The target is bacterial 6-carboxy-5,6,7,8-tetrahydropterin synthase, and the binder is a nanobody, numbered sequentially along its chain rather than by an antibody scheme. Every structure and binding effect described here is computed, and none is measured.

Target sequence: MDVTKTYEFSAAHRLHAPGLDDAENLRVFGKCNNPAGHGHNYVLEVTVRGPLSVSGEVLPLAELDRIVNAEVVDRWDHRNLNEDLDEFRGVNPTAEEIARVAWGRIAPGVSAASGDAVLHRVKLRETARNHVEYFGEESS

Starting nanobody: QVQLVESGGGLVRTGGSLRLSCAASGSTSNIYYWKWYRQAPGLQREWIATITSDGEIRYASSVEGRFTGSRENEETVYLYLNNLEPEDTAVYYCEVGLRYGGRTYWGQGTQVTVSS

Here is the predicted structure of the unmutated complex.
């Protein structure tokens, strides 16, 4: 059984690769390379997968909300991803990287809060036309 | 990079007890949780217990009151199996999850056999 809940937060970022010079960064990232940064209203969908408990839930939604809000939504909201958050140090905060970092912060809490439920998918909508989906990295 | 070794399994009679251990080595400073699972032949893997780095412990209803988890230190946890029954016969596995990155690690398991 899959359960999805949707969250929103607003954050600023700049796309800049330290391995590229300024001209290449401008060519690759365009207006997203603006040194002043820019913002998005992100929509984050979090999907957990597992069997139903005796209460008929995969994971209590209050537990999922507590994890997602503490690790991502409340932490990232109204922040600059490049400047204000250690988890993005040395990371170019593309939508793909933002989704990966969100996964890494949410997944341990989901696993710890449930015996059998796991984080299945993070979907991040950056604009009406741009989203990414991440299903995690393989385990050892 | 975490390596896990379970130990303490063996053959025991009904009503007996065992202590399983899970020892972690490598990059262990970011371990967030430990889980115990078991898998009997032909059955799905069953969650048994979760121990979080803050000391909280949760149990599956099937073993609550009979099994006890404990954390020895940052690298070792135990599972005490009491009042064992033949239905507890399984390979017991340890899993660790890191605080960030979502990566998990598993041991090879330790066999528990309960004879009548």

The nanobody sits against a target helix and the loop that follows it. In the binder's CDR1, Tyr32 and Tyr33 rest on the helix around target Ala112, while Lys35 hydrogen-bonds to the target backbone. Framework Trp47 lies against target Gly115. In CDR2, Thr50 and Arg58 meet target Ala112 and Ala113, and in CDR3, Tyr100 and Gly101 meet target Arg105 and Gly104. Each step alters the working design, the best one so far, and is compared with it.

## Step 1: Position 50

The binder's Thr50 rests against target Ala112. What does the much larger tyrosine do in its place?

Prediction: The design ranks worse, so threonine stays. Tyr50 touches target Ala112 through Gly115 and hydrogen-bonds to the Ala113 backbone, but binder Arg58 loses its hold on Ala113. The ring seems to gain contacts at a neighbor's expense.

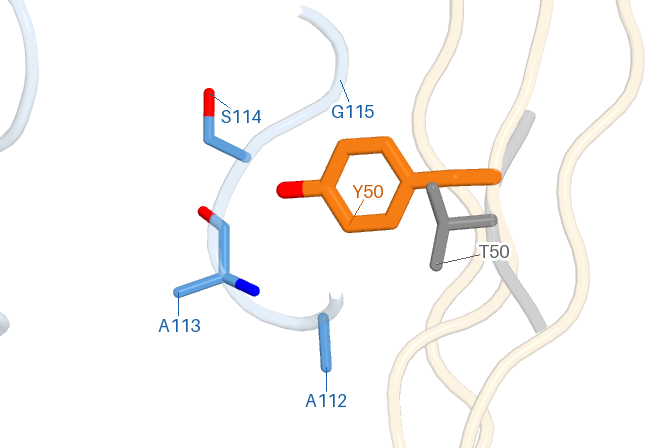
Tyrosine in place of Thr50 beside target Ala112 to Gly115, with the old side chain gray, the new one orange and target residues blue. Dashes in these pictures mark polar contacts in a single prediction; only those that persist from model to model count as bonds in the text.

## Step 2: Position 35

The binder's Lys35 hydrogen-bonds to the backbone of target Ser111, Ser114 and Gly115. Can tyrosine take its place?

Prediction: Tyrosine is predicted to destabilize the complex greatly, leaving no reliable pose, and is dropped. Lysine's flexible, charged tip can serve several backbone carbonyls where a helix ends, which a rigid ring with one hydroxyl probably cannot.

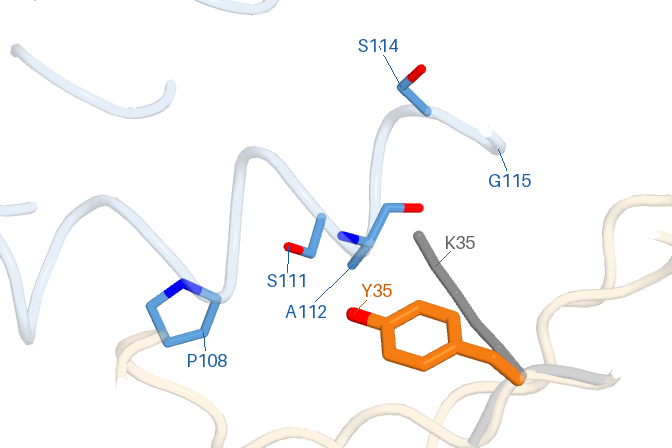
Tyrosine in place of Lys35, laid onto the earlier pose, near target Ser111, Ser114 and Gly115.

## Step 3: Position 58

The binder's Arg58 touches target Ala113 and hydrogen-bonds to its backbone. What happens with lysine in place of arginine?

Prediction: The ranking is about the same, and arginine remains. Lys58 keeps the hydrogen bond without the packing, suggesting that either long, positive side chain will serve.

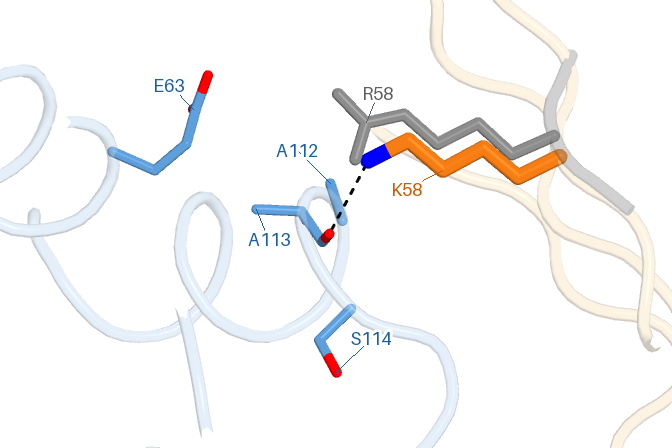
Lysine in place of Arg58, with target Glu63 and Ala112 to Ser114.

## Step 4: Position 101

The binder's Gly101 shares a backbone-to-backbone hydrogen bond with target Gly104. How does arginine fare in its place?

Prediction: Stability is expected to be essentially unchanged, so glycine stays. The bond survives, as it needs no particular side chain, and arginine adds no contact of its own.

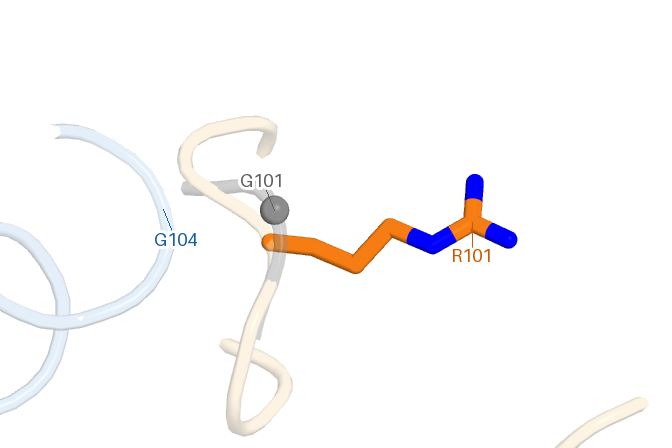
Arginine in place of Gly101, beside target Gly104.

## Step 5: Position 102

The binder's Gly102 only grazes target Gly104, Ala107 and Pro108. What comes of methionine in its place?

Prediction: The two designs rank about level, and glycine is retained. Met102 settles against target Trp103 and Tyr134, but binder Gly101 loses its bond to target Gly104. Gain and loss may cancel.

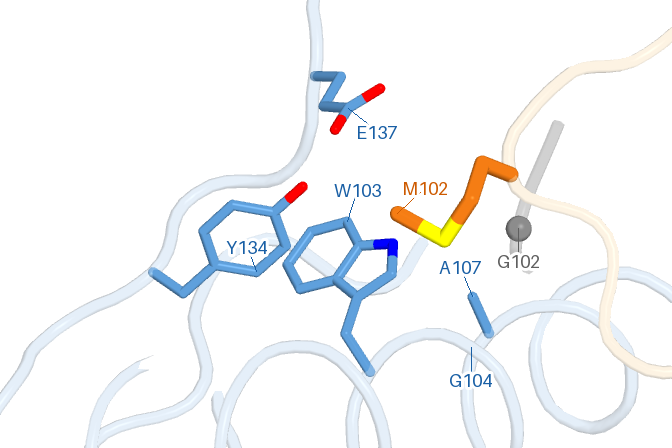
Methionine in place of Gly102, with target Trp103, Gly104 and Tyr134.

## Step 6: Position 52

The binder's Thr52, in CDR2, makes only slight contact with target Ala112. Does proline in its place matter?

Prediction: Proline is predicted to stabilize the complex and joins the working design. Its own contact remains slight, but binder Thr50 gains a hydrogen bond to the target's Ser114 backbone, Arg58 reaches Ser114, and Lys35 packs against Ser111. Proline restricts the backbone and may hold CDR2 in a shape that suits its neighbors.

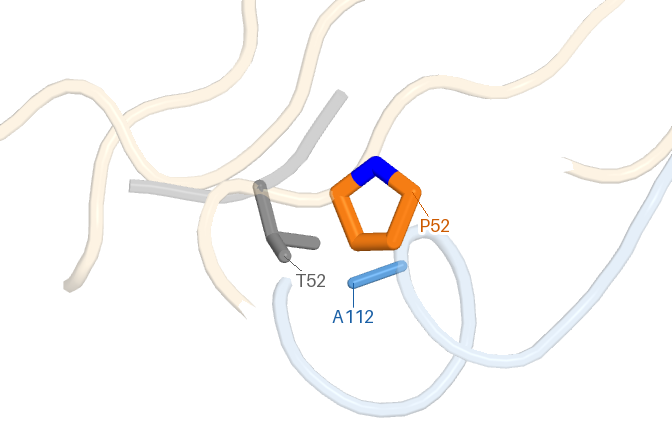
Proline in place of Thr52, near target Ala112.

## Step 7: Position 50

The binder's Thr50 now both touches target Ala112 and bonds to the Ser114 backbone. Can glutamine, also polar, stand in for it?

Prediction: The design ranks far worse, with no dependable pose, and threonine stays. Glutamine's longer reach probably misplaces the bonding group. Size alone is an incomplete explanation, since the bulkier tyrosine kept a pose in the starting design.

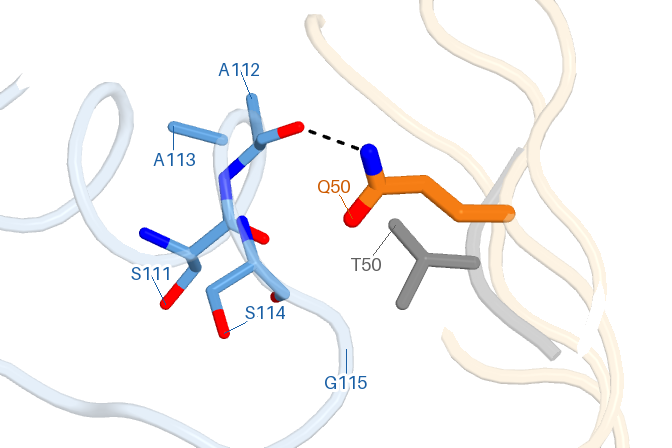
Glutamine in place of Thr50, with target Ser111 to Gly115.

## Step 8: Positions 32, 58 and 100

The binder receives valine in place of Tyr32, lysine in place of Arg58 and histidine in place of Tyr100. Tyr32 touches target Pro108 and Ala112, Arg58 holds Ala113 and Ser114, and Tyr100 lies against Arg105. What is the combined effect?

Prediction: The trio ranks better, and all three are carried forward. Val32 touches only Pro108 and Lys58 only Ser114. His100 still lies against Arg105 and adds hydrogen bonds to it and to target Glu71, while binder Trp47 gains one to the Gly115 backbone. The new bonds may outweigh the lost contacts, but this step cannot divide the credit.

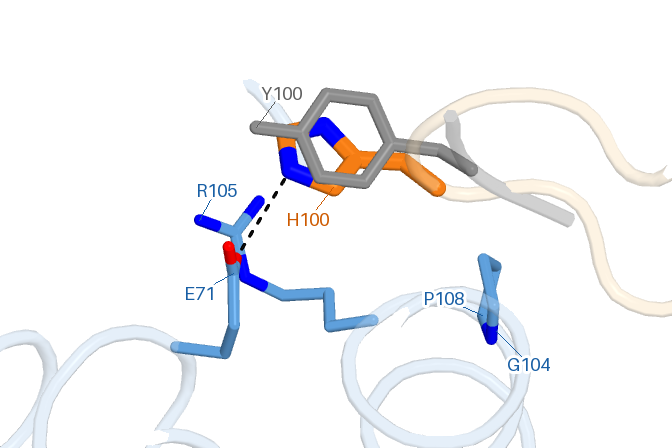
Histidine in place of Tyr100, with target Glu71, Gly104, Arg105 and Pro108.

## Step 9: Positions 50, 98 and 102

Here the binder takes isoleucine in place of Thr50, glycine in place of Leu98 and leucine in place of Gly102. Thr50 holds target Ala112 and Ser114, while Leu98 brushes Pro108 and Gly102 brushes Trp103, Gly104 and Glu137. How does this set fare?

Prediction: A large destabilization is predicted, and the set is discarded. Ile50 touches both of threonine's partners but has no hydroxyl for bonding, and binder Lys35 and Trp47 lose their bonds to target Gly115. Leu102 meets target Trp103, binder Arg99 forms a salt bridge with Glu71, and new hydrogen bonds reach Ser114 and Asp116, evidently without compensating. No one substitution can be blamed.

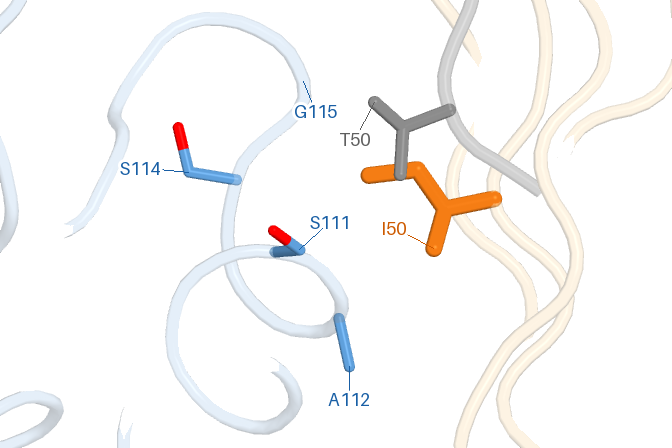
Isoleucine in place of Thr50, with target Ser111, Ala112, Ser114 and Gly115.

## Step 10: Position 100

The binder's His100 hydrogen-bonds to target Glu71 and Arg105. What if tyrosine returns in its place?

Prediction: The design ranks worse, so histidine is kept. Tyr100 still lies against Arg105 and makes a backbone bond with target Gly104, but both of histidine's bonds disappear. A compact ring that can donate and accept hydrogen bonds seems better suited to this charged pair.

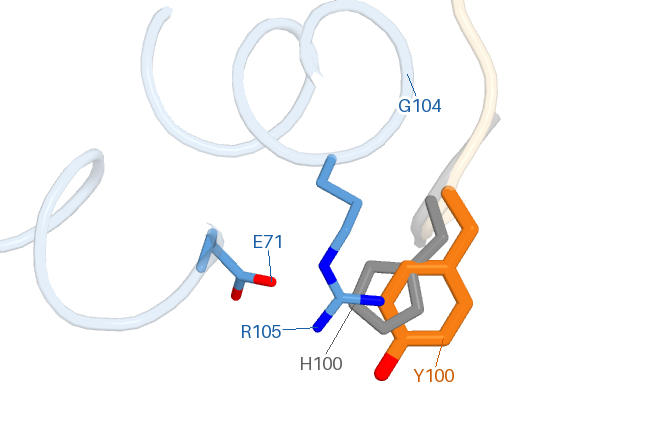
Tyrosine in place of His100, with target Glu71, Gly104 and Arg105.

## Step 11: Position 32

The binder's Val32 rests on target Pro108. What follows from restoring tyrosine here?

Prediction: Tyrosine is predicted to destabilize the complex, and valine remains. The ring regains target Ala112, but binder Trp47 loses its bond to Gly115. The extra bulk may shift how the nanobody sits, with a cost elsewhere in the interface.

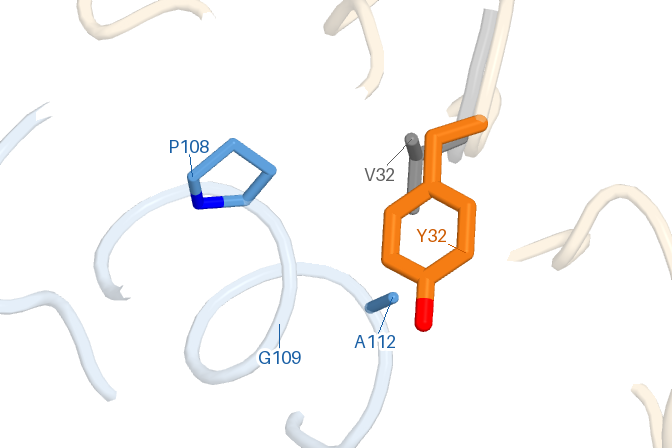
Tyrosine in place of Val32, with target Pro108, Gly109 and Ala112.

## Step 12: Position 58

The binder's Lys58 lies against target Ser114. Does putting arginine back make a difference?

Prediction: The ranking hardly moves, and lysine stays, although Arg58 recovers its contact and hydrogen bond with target Ala113. Taken together, the three reversals suggest that Val32 and His100 supply the gain in step 8.

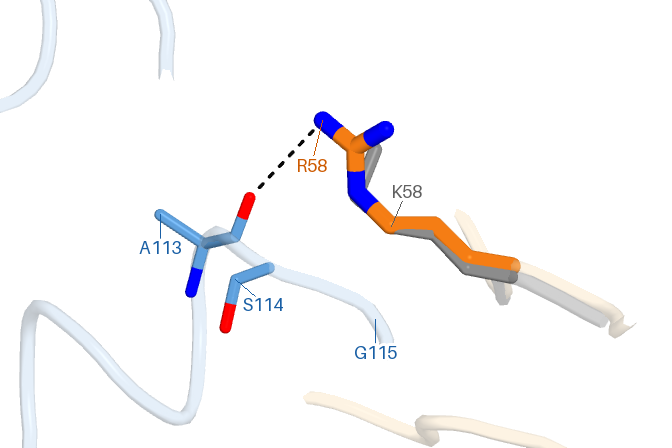
Arginine in place of Lys58, with target Ala113, Ser114 and Gly115.

## Step 13: Position 33

The binder's Tyr33 covers target Pro108, Ser111 and Ala112. How does the smaller asparagine do in its place?

Prediction: It ranks far worse and yields no trustworthy pose, so tyrosine stays. These small target residues offer a shallow surface that a broad ring can cover and a short, polar amide probably cannot.

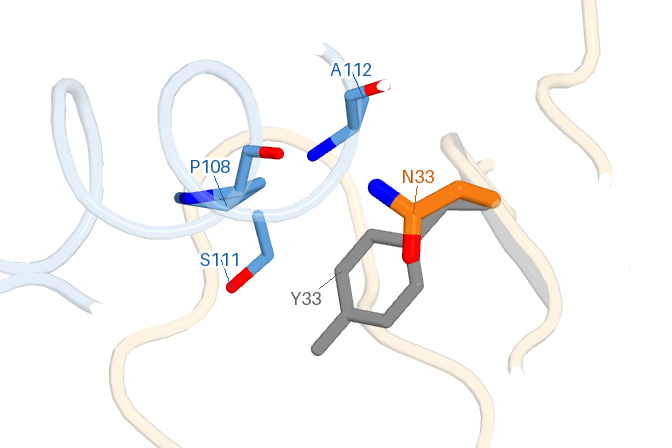
Asparagine in place of Tyr33, laid onto the earlier pose, with target Pro108, Ser111 and Ala112.

## Step 14: Positions 35, 58 and 102

The binder gets asparagine in place of both Lys35 and Lys58, and methionine in place of Gly102. Lys35 bonds to the backbone of target Ser111 and Gly115, Lys58 touches Ser114, and Gly102 skims Trp103, Gly104 and Glu137. What do the three do together?

Prediction: They are expected to destabilize the complex severely, no convincing pose emerges, and none is kept. Losing Lys35 is a plausible cause, given step 2 and methionine's neutral showing in step 5, but it is not isolated here.

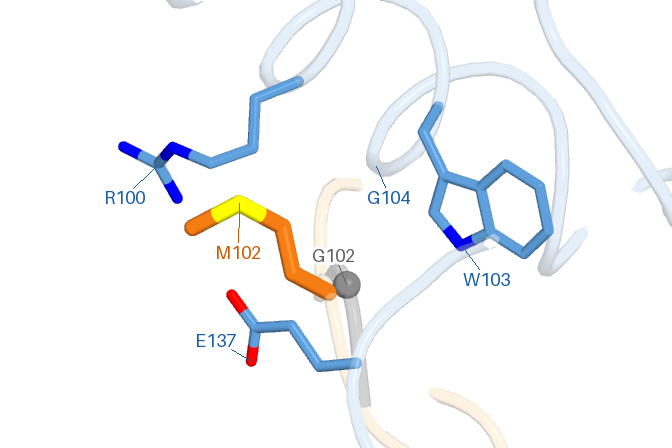
Methionine in place of Gly102, laid onto the earlier pose, with target Arg100, Trp103, Gly104 and Glu137.

## Step 15: Positions 50, 58 and 103

This step gives the binder histidine in place of Thr50, methionine in place of Lys58 and asparagine in place of Arg103. Thr50 holds target Ala112 and Ser114, Lys58 also touches Ser114, and Arg103 touches Ser140. Where does this variant rank?

Prediction: It ranks far worse, without a credible pose, and is set aside. Replacing Thr50 fits the earlier losses at that position, though removing two positive charges could also contribute.

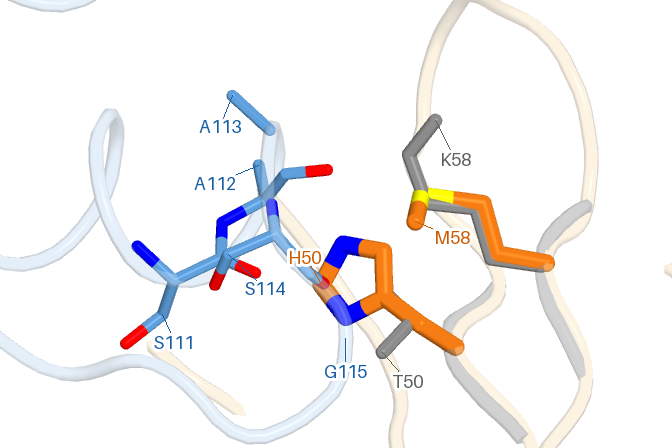
Methionine in place of Lys58 and histidine in place of Thr50, laid onto the earlier pose, with target Ser111 to Gly115.

## Step 16: Position 52

The binder's Pro52 sits at the fringe of target Ala112. What happens when threonine takes its place again?

Prediction: The complex is predicted to be much less stable, so proline stays. Thr52 makes fuller contact with Ala112, and binder Arg103 bonds to target Ser140, yet Tyr33 loses target Pro108 and Trp47 loses its bond to Gly115. This supports the idea that proline acts through loop shape.

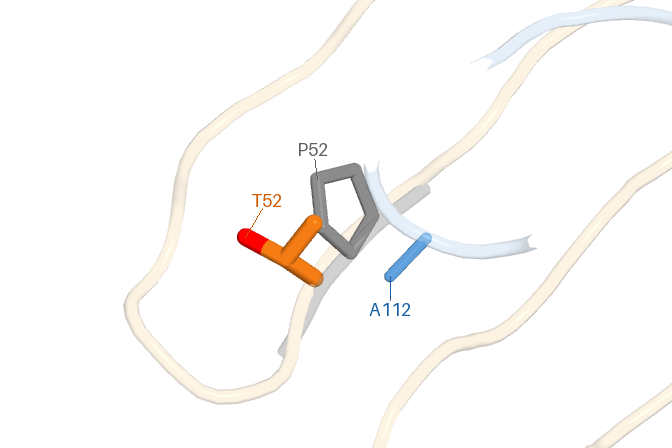
Threonine in place of Pro52, near target Ala112.

## Step 17: Position 101

The binder's Gly101 still makes its backbone bond with target Gly104. What does glutamine do in its place?

Prediction: The design ranks better, and glutamine is adopted. The same bond persists and no new contact appears, so the contacts do not explain the gain. Simply having a side chain is unlikely to be enough, since arginine was neutral in the starting design.

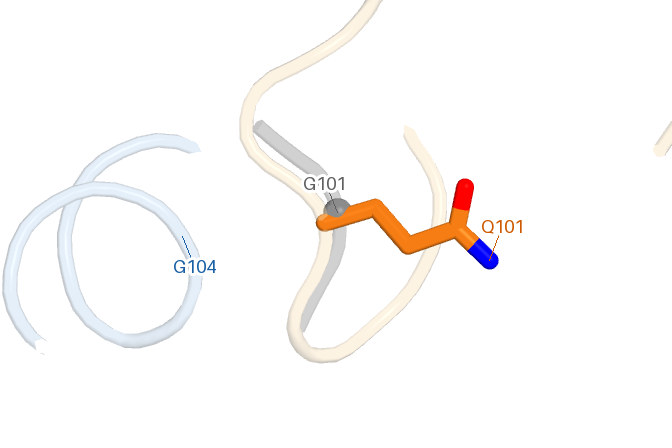
Glutamine in place of Gly101, beside target Gly104.

## The resulting design

The best design overall carries Val32, Pro52, Lys58, His100 and Gln101. It ranks far better than the start, and its interface is predicted with confidence.

Final nanobody: QVQLVESGGGLVRTGGSLRLSCAASGSTSNIVYWKWYRQAPGLQREWIATIPSDGEIKYASSVEGRFTGSRENEETVYLYLNNLEPEDTAVYYCEVGLRHQGRTYWGQGTQVTVSS

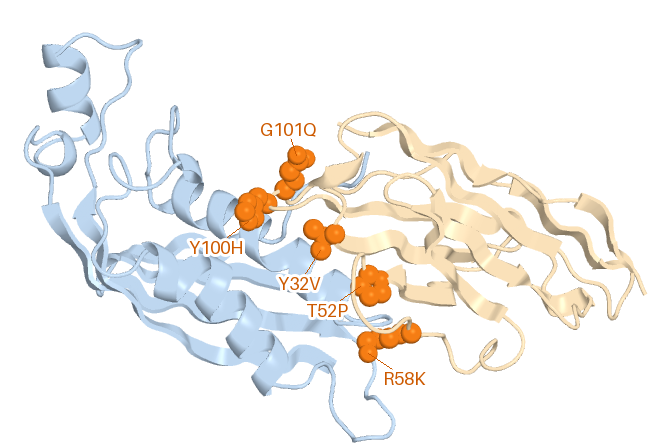
The whole final complex, with the target pale blue, the binder pale orange and the side chains that differ from the start as orange spheres.

## What this target wants

The predictions favor a binder that covers the target helix from Pro108 to Ala112 and hydrogen-bonds to the backbone from Ser111 to Gly115. On the binder, that means a broad ring at 33, lysine's long, charged side chain at 35, and threonine's compact hydroxyl at 50, supported by Trp47. They also favor small, nonpolar valine at 32, rigid proline at 52, and histidine at 100 facing target Glu71 and Arg105. Position 58 accepts lysine or arginine. Position 101 bonds through its backbone, with glutamine preferred for reasons that remain unclear.

The predictions argue against replacing Lys35 or Thr50, shrinking Tyr33, or restoring tyrosine at 32 or 100 or threonine at 52. Extra contacts alone are a poor guide, especially when they cost hydrogen bonds to the target's backbone.